# Shaping a minibinder for 5-hydroxyisourate hydrolase

The target is 5-hydroxyisourate hydrolase from Saccharomycetales.

Target sequence: MSRDYITCHILDTVTGLPAPKVRVELSRLQNGEEIPIATGHTDNDGRISNWESARVTSVIPGAHKIKFETGPYLSSKTKGEVFFPVVEVVFVVSDPPQAHYHIPLLLSNYSYSTYRGS

Starting binder sequence: SMTPREIMKKELREAIALVEKRYKGEYGKKAIAVLRFMLESIDPDSAPPDLEQYRELIQEALDMAKKD

This is the structural model for those sequences.
């Protein structure tokens, strides 16, 4: 397998183009604590298929969080005002886990959405 | 019979074609970008898409396009 177990993808819905070079953090949430798993940056297609700080080849069931550091990206487009300096998406890895988890982000200046990717 | 992945790819392509034909302004362009993003993100090695979930997302994109 070439892609990691958890992947993400950012579409800039204002431009209709991917959002590259966005720093992203992946963590697991347990007992009120945030446990770091991996970090990376979106590529030219707006994707993280393989994390930079570590490979993610397995998952532990439970709540996870992806933190998209959207501030620098949005600041470069809006000449200063950034409403979403960060976007955090919490999702559940089931027990047993699905084969793969994909977390898309549809990002605008003053709104965003996500959905369960497949 | 078609798999859920094949069904959803077909429905996404049909939605893209409809928007391209009907909604040529700013909102139509945004809807196409969203629909293509959904289509290109479907991974053949992952769980198949939930058809009701994706149909709801397609309808949201079509509703956005209608603002043109």
């Amino acid at each position: 397998m070439s892609r990691d177990y958890i992947t993400c993808h950012i579409l800039d819905t204002v431009t209709g183009l991917p959002a590259p070079k966005v720093r992203v953090e992946l963590s697991r949430l347990q007992n009120g604590e945030e446990i770091p798993i991996a970090t990376g940056h979106t590529d030219n297609d707006g994707r993280i298929s393989n994390w930079e700080s570590a490979r993610v080849t397995s998952v532990i069931p439970g709540a996870h969080k992806i933190k998209f550091e959207t501030g620098p990206y949005l600041s470069s487009k809006t000449k200063g005002e950034v409403f979403f300096p960060v976007v955090e998406v919490v999702f559940v890895v089931s027990d047993p886990p699905q084969a793969h988890y994909h977390i898309p982000l549809l990002l605008s200046n003053y709104s965003y959405s996500t959905y369960r990717g497949s | 019979s078609m798999t859920p992945r094949e069904i959803m790819k077909k429905e996404l392509r049909e939605a893209i074609a409809l928007v391209e034909k009907r909604y040529k302004g700013e909102y139509g362009k945004k809807a196409i970008a969203v629909l293509r993003f959904m289509l290109e993100s479907i991974d053949p090695d992952s769980a198949p898409p939930d058809l009701e979930q994706y149909r709801e997302l397609i309808q949201e994109a079509l509703d956005m396009a209608k603002k043109d």

Every structure and outcome described here is a computed prediction, and none rests on a measurement.

## The second helix and the loop beyond it

What happens when the binder takes F37L and D43Y together? It is predicted to bind far worse than the starting design. F37, on the binder's second helix, nestles against target H9, I10, L11, P104, L106 and Y115. D43, in the following loop, forms a salt bridge with target R3 and a backbone-to-backbone hydrogen bond with target S118. Leucine offers less surface than phenylalanine, and tyrosine lacks aspartate's charge. Either swap could be responsible, but the variant cannot be placed reliably on the target, so its contacts are unknown.

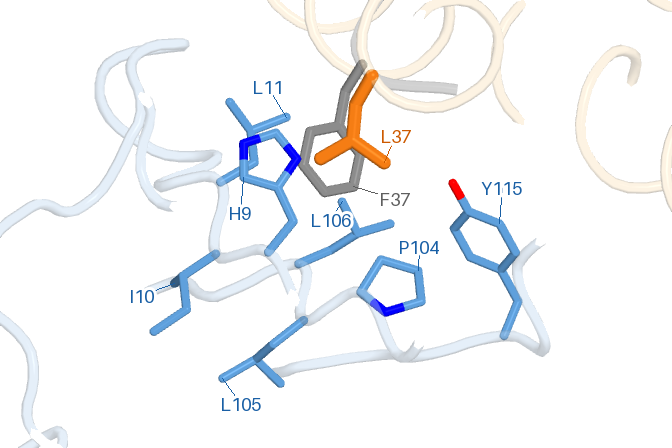
Binder swap F37L beside target H9, I10, L11, P104, L106 and Y115, with the old side chain gray, the new one orange and target residues blue. Dashes in these pictures mark polar contacts in a single prediction; the description keeps to bonds found in a majority of the models.

How does F37I fare alongside E40D? This pair also ranks far lower, and again no dependable binding arrangement emerges. Binder E40 reaches target R47 through a backbone hydrogen bond, which aspartate could in principle keep. Suspicion therefore falls on losing the flat ring of F37, though neither round tests that alone. The starting design remains the parent sequence, the best so far and the base for the next swaps.

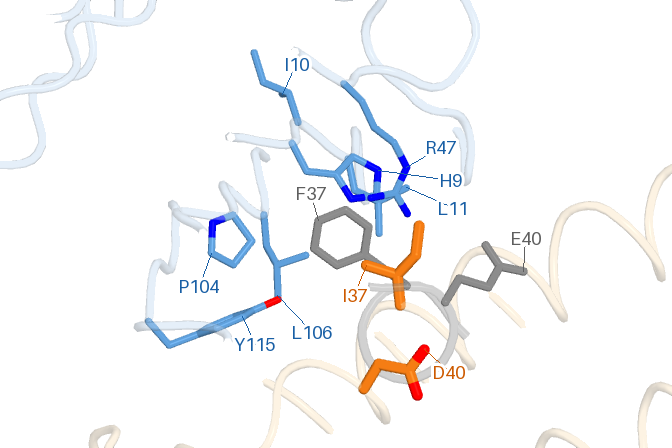
Binder swaps F37I and E40D, with target H9, I10, L11, R47, P104, L106 and Y115.

What about M8I, in the first helix, with A47T, in the loop? The design is predicted to bind better and becomes the parent sequence. Binder position 8 has no lasting contact with the target before or after. Binder A47 only grazes target Q98 and S118, whereas threonine brings a hydroxyl group and hydrogen-bonds to Q98. The gain comes even though binder D50 loses its salt bridge to target R116. Threonine offers the more visible explanation, but an effect of M8I on the binder's fold cannot be excluded.

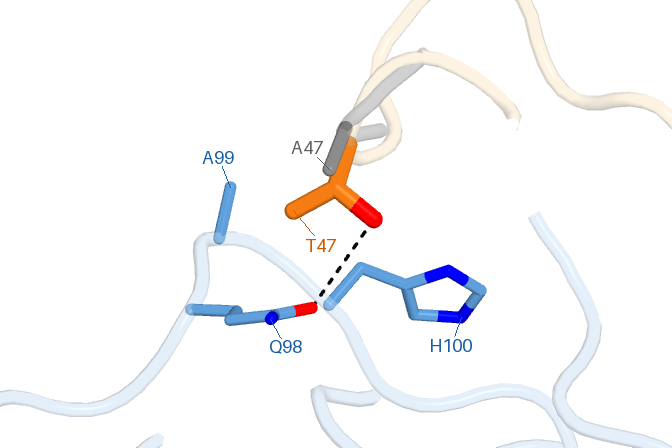
Binder swap A47T near target Q98, A99 and H100.

Where do M38I and P49H take the design? It is expected to be a much weaker binder than the parent sequence. Locally, little looks amiss: isoleucine rests on target Y115 as methionine does, and histidine keeps proline's contact with target S118 while adding R116. Elsewhere, however, hydrogen bonds vanish between binder S41 and target H9, binder D43 and target S118, and binder D45 and target R3. A branched residue in the helix, or the loss of a rigid proline, may unsettle the stretch between them.

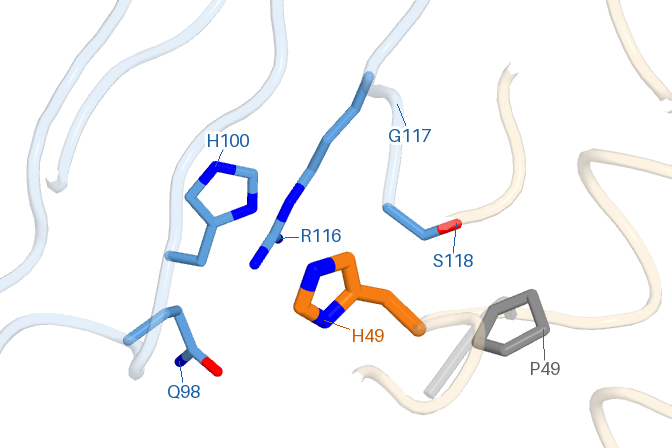
Binder swap P49H among target Q98, H100, R116, G117 and S118.

Suppose the swaps are E40L and S46D: what then? The variant underperforms in silico by a wide margin. Binder L40 retains the backbone hydrogen bond to target R47. Binder D46 keeps serine's hydrogen bond and packing with target H100, and adds a salt bridge to target R3 and contact with S118. Against that, binder A33 leaves target G16, and binder T47 loses its bond to target Q98. These losses may outweigh the attractive new charge pair, although they do not clearly explain so large a drop.

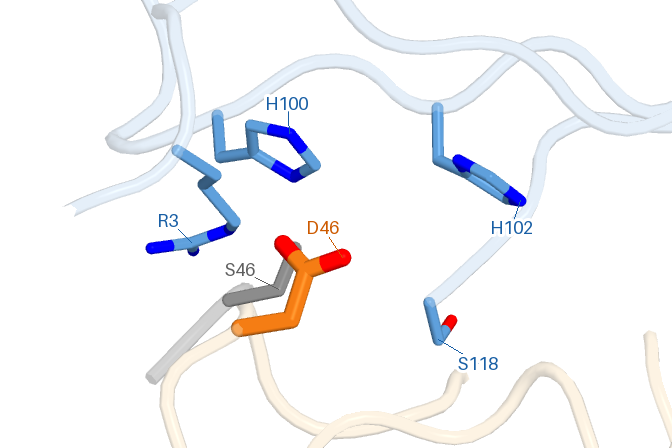
Binder swap S46D with target R3, H100, H102 and S118.

What does P49L do on its own? It is predicted to bind more weakly. Leucine lies against target S118 just as proline does, but binder T47 no longer hydrogen-bonds to target Q98. Proline restricts backbone motion, so its value may lie in holding the loop's shape, a reading that also fits the round with histidine here.

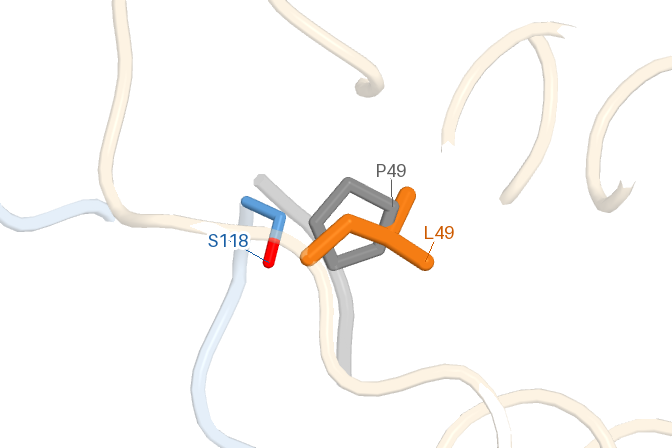
Binder swap P49L next to target S118.

How do two conservative swaps, M38L and I42V, compare with the parent sequence? Together they rank lower. Binder L38 still meets target Y115, and V42, like isoleucine, only brushes target S118. Around them, contacts rearrange. Binder K30 gains a hydrogen bond to the backbone of target V14, binder F37 gains contact with target Y115, and binder E40 trades its backbone bond to target R47 for a salt bridge. Meanwhile, binder V34 leaves target L106 and binder S41 loses its bond to target H9. Modest changes in shape seem able to reseat the helix.

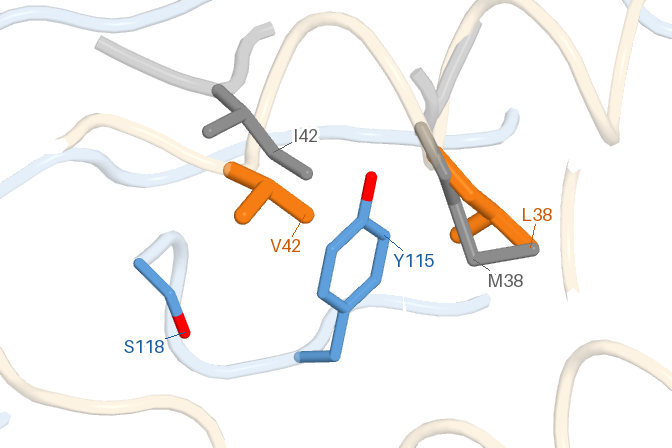
Binder swaps M38L and I42V beside target Y115 and S118.

## The flanks of the interface

What follows from Q53Y, in the binder's third helix? The design is predicted to bind far worse. Glutamine hydrogen-bonds to the backbone of target R116, while the tyrosine variant yields no trustworthy model of the complex. A bulky ring may not fit where a slender amide does, but there are no new contacts to confirm this.

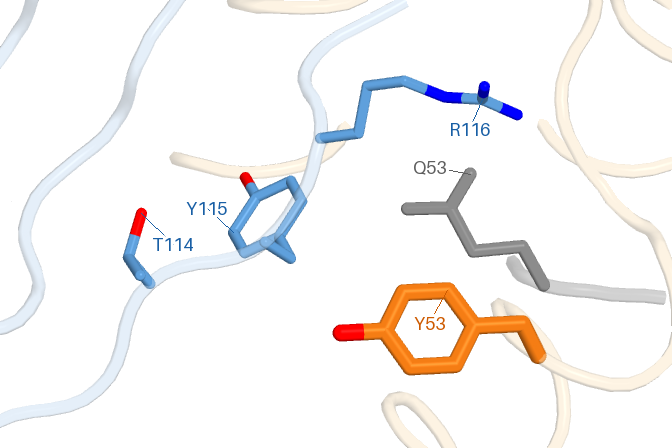
Binder swap Q53Y with target T114, Y115 and R116.

And if P44E is combined with T47A, which restores the original alanine? The result ranks far below the parent sequence. Binder P44 has no persistent target contact, whereas E44 makes backbone hydrogen bonds to target R3 and H100, a salt bridge with target R47 and contact with H102. Binder A47 gives up the bond to target Q98. The whole binder shifts, gaining contacts with target V14 and L105 but breaking the links from binder E40, S41 and D43 to target R47, H9 and R3, respectively. The new contacts apparently come at the expense of a more favorable arrangement.

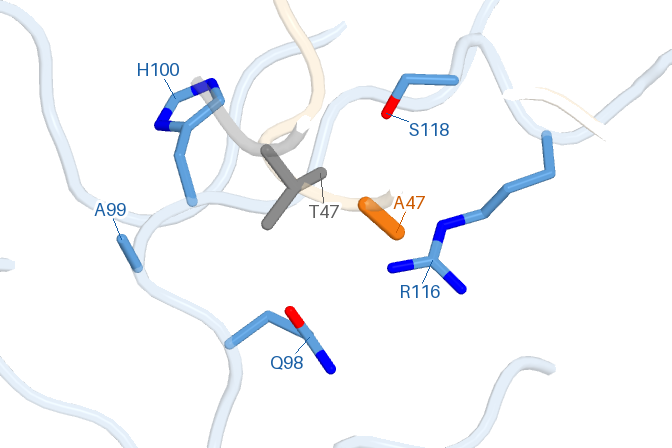
Binder swap T47A near target Q98, A99, H100, R116 and S118.

How much does K30Q, on the second helix, matter? The design ranks about level with the parent sequence, and the swap is not kept. Lysine and glutamine both merely skim target T13. Binder T47 picks up a hydrogen bond to the backbone of target H100, without evident benefit. One long polar side chain seems to serve about as well as the other.

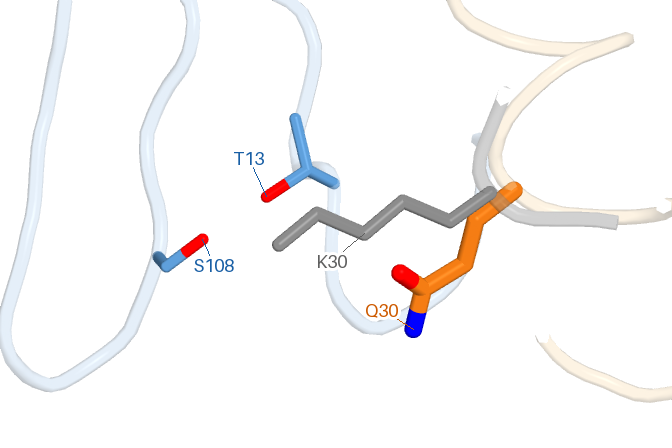
Binder swap K30Q with target T13 and S108.

## Around the target's histidines and Y115

What do V34I and S41D bring to the second helix? This design outperforms the parent sequence in silico, and both swaps are carried forward. Binder V34 touches target L106, while I34 leans on target T13. Binder S41 hydrogen-bonds to target H9, while D41 bonds to and rests against both H9 and H102, and forms a salt bridge with target R47. A carboxylate plausibly suits this cluster of hydrogen-bond donors and positive charge, though the round cannot divide the credit between the swaps.

Nearby, binder E40 loses its backbone bond to target R47, and binder T47 exchanges its bond to target Q98 for one to the backbone of H100. Neither lost bond appears indispensable.

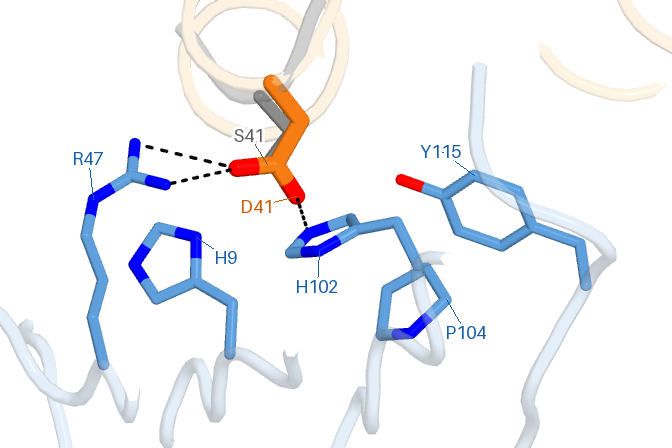
Binder swap S41D among target H9, R47, H102, P104 and Y115.

How does the design respond to L57H, in the third helix? Predicted binding is essentially unchanged, and the parent sequence keeps leucine. Both side chains lie against target Y115, which suggests that a polar ring can stand in for aliphatic surface at this spot.

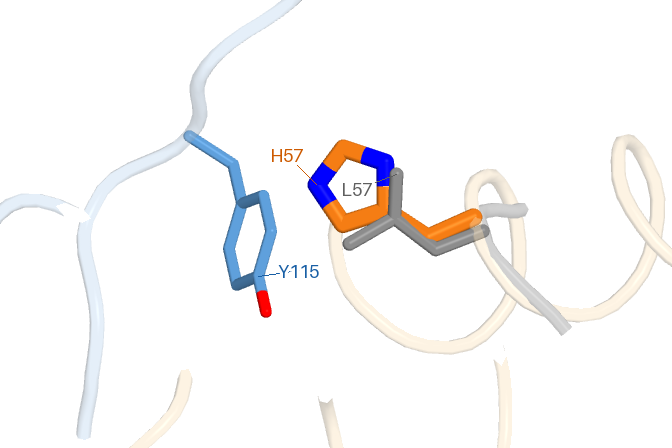
Binder swap L57H beside target Y115.

What comes of pairing D41K with D50Y? The variant is predicted to bind much more weakly. Binder K41 still touches target H102, but it forfeits aspartate's hydrogen bonds and salt bridge and puts a positive charge near target R3. Binder Y50 hydrogen-bonds to and packs against target R116, which D50 hardly reaches. Despite some added contacts along the second helix, binder D43 loses its backbone bond to target S118, and binder S46 lets go of target H100. Charge reversal is the likeliest culprit, although it is not tested alone.

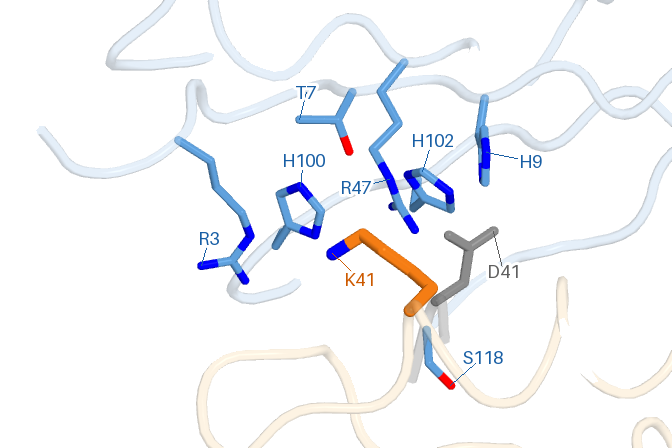
Binder swap D41K with target R3, H9, R47, H100 and H102.

How about F37W together with M38T? The pair ranks far lower than the parent sequence. Tryptophan covers the same target residues as phenylalanine, adding contact with Y115 and a hydrogen bond to H9. Binder Q53 also gains contact with target Y115, but the short T38 scarcely reaches that ring, where methionine packs well. The cost may come from losing methionine, from accommodating tryptophan, or from both.

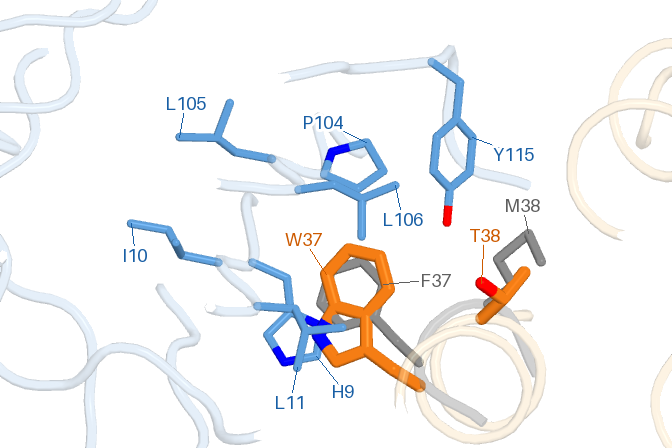
Binder swaps F37W and M38T with target H9, I10, L11, P104, L106 and Y115.

## The target's turn from T13 to G16

What does binder position 30 make of a different swap, K30I? The design is predicted to bind more tightly and takes over as the parent sequence. Lysine makes only glancing contact with target T13 and V14, while isoleucine settles against T13 and T15. Threonines carry methyl groups as well as hydroxyls, so they can partner a nonpolar side chain. Since glutamine also removes the charge yet changes little, the benefit probably comes from packing.

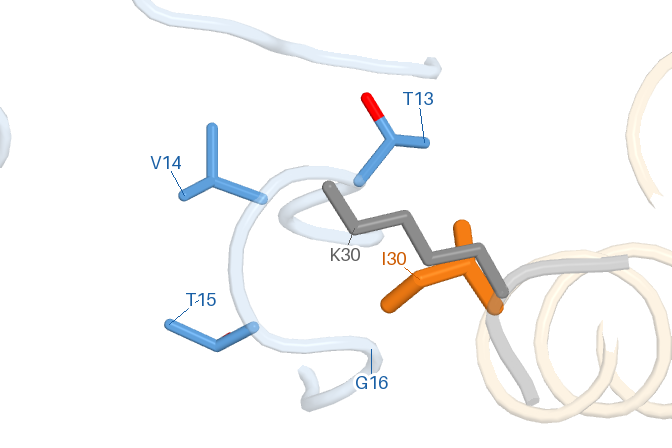
Binder swap K30I beside target T13, V14, T15 and G16.

One helical turn along, what is the effect of A33Q? It underperforms in silico, so alanine stays. Both residues sit against target G16, and the variant even gains a backbone hydrogen bond from binder P48 to target R116. The contacts do not explain the decline. Perhaps the close approach that glycine allows is easier with a small partner.

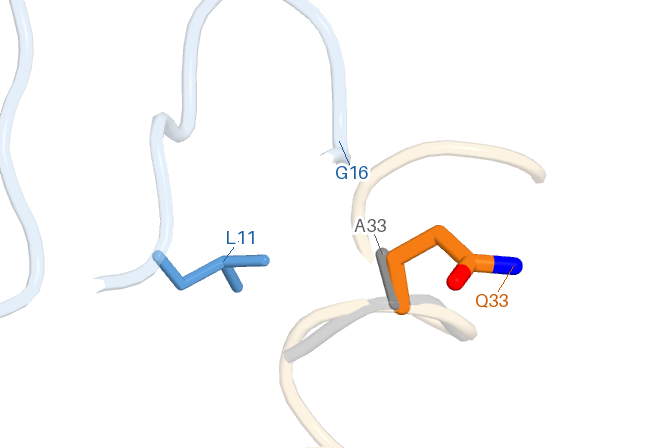
Binder swap A33Q near target L11 and G16.

## The target's C-terminal tail

Where does Y54K, in the third helix, leave the design? It is expected to be a weaker binder than the parent sequence. Tyrosine rests on target Y115 and S118 and hydrogen-bonds to the backbone of S118. Lysine still hydrogen-bonds to that serine but supplies none of the packing. Binder I30 also slips off target T15, and binder T47 loses a backbone bond to target S118. The ring's broad surface seems to offer something a polar contact alone cannot.

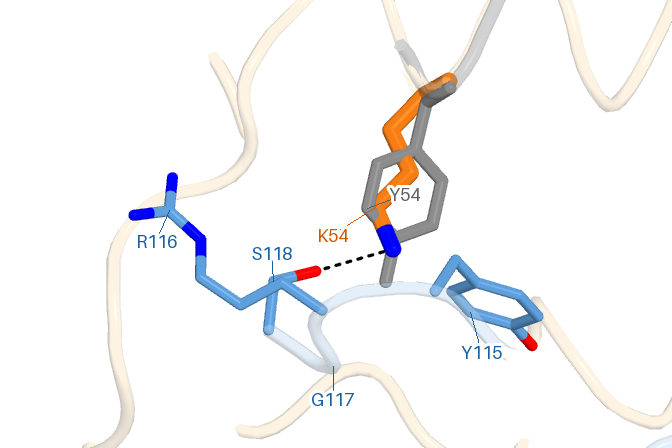
Binder swap Y54K with target Y115, R116, G117 and S118.

## The interface as a whole

The best design comes from the K30I round and carries M8I, K30I, V34I, S41D and A47T. It is predicted to bind far better than the starting design, and its interface is modelled with confidence.

Final binder sequence: SMTPREIIKKELREAIALVEKRYKGEYGKIAIAILRFMLEDIDPDSTPPDLEQYRELIQEALDMAKKD

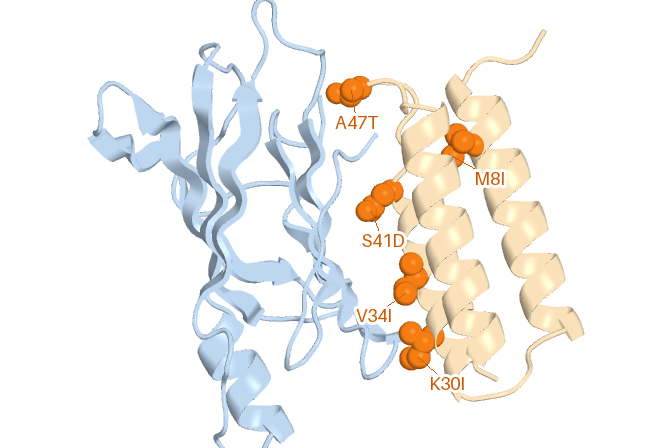
The whole final complex, with the target pale blue, the binder pale orange and side chains that differ from the start as orange spheres.

So what does this target want from a binder? The predictions favor a second helix with a closely fitted nonpolar face: phenylalanine at 37 over target H9, I10, L11, P104 and L106, methionine at 38 against target Y115, and a small alanine at 33 opposite target G16. Isoleucines at binder 30 and 34 extend that face over target L11, T13 and T15, with the clearer evidence for 30. At binder 41, they favor aspartate facing target H9, H102 and R47.

In the binder's loop, the favored design keeps D43 for target R3 and S118, the small polar S46 and T47 for target H100, and proline at 49. The third helix meets the target's tail through aromatic Y54, while position 57 accepts leucine or histidine.

Single swaps argue against glutamine at binder 33, leucine at 49, tyrosine at 53 and lysine at 54. Paired swaps argue, less directly, against replacing F37 or M38 or placing a positive charge at 41. Added contacts are no guarantee of a higher rank, so the predictions favor judging each swap by its effect on the whole interface.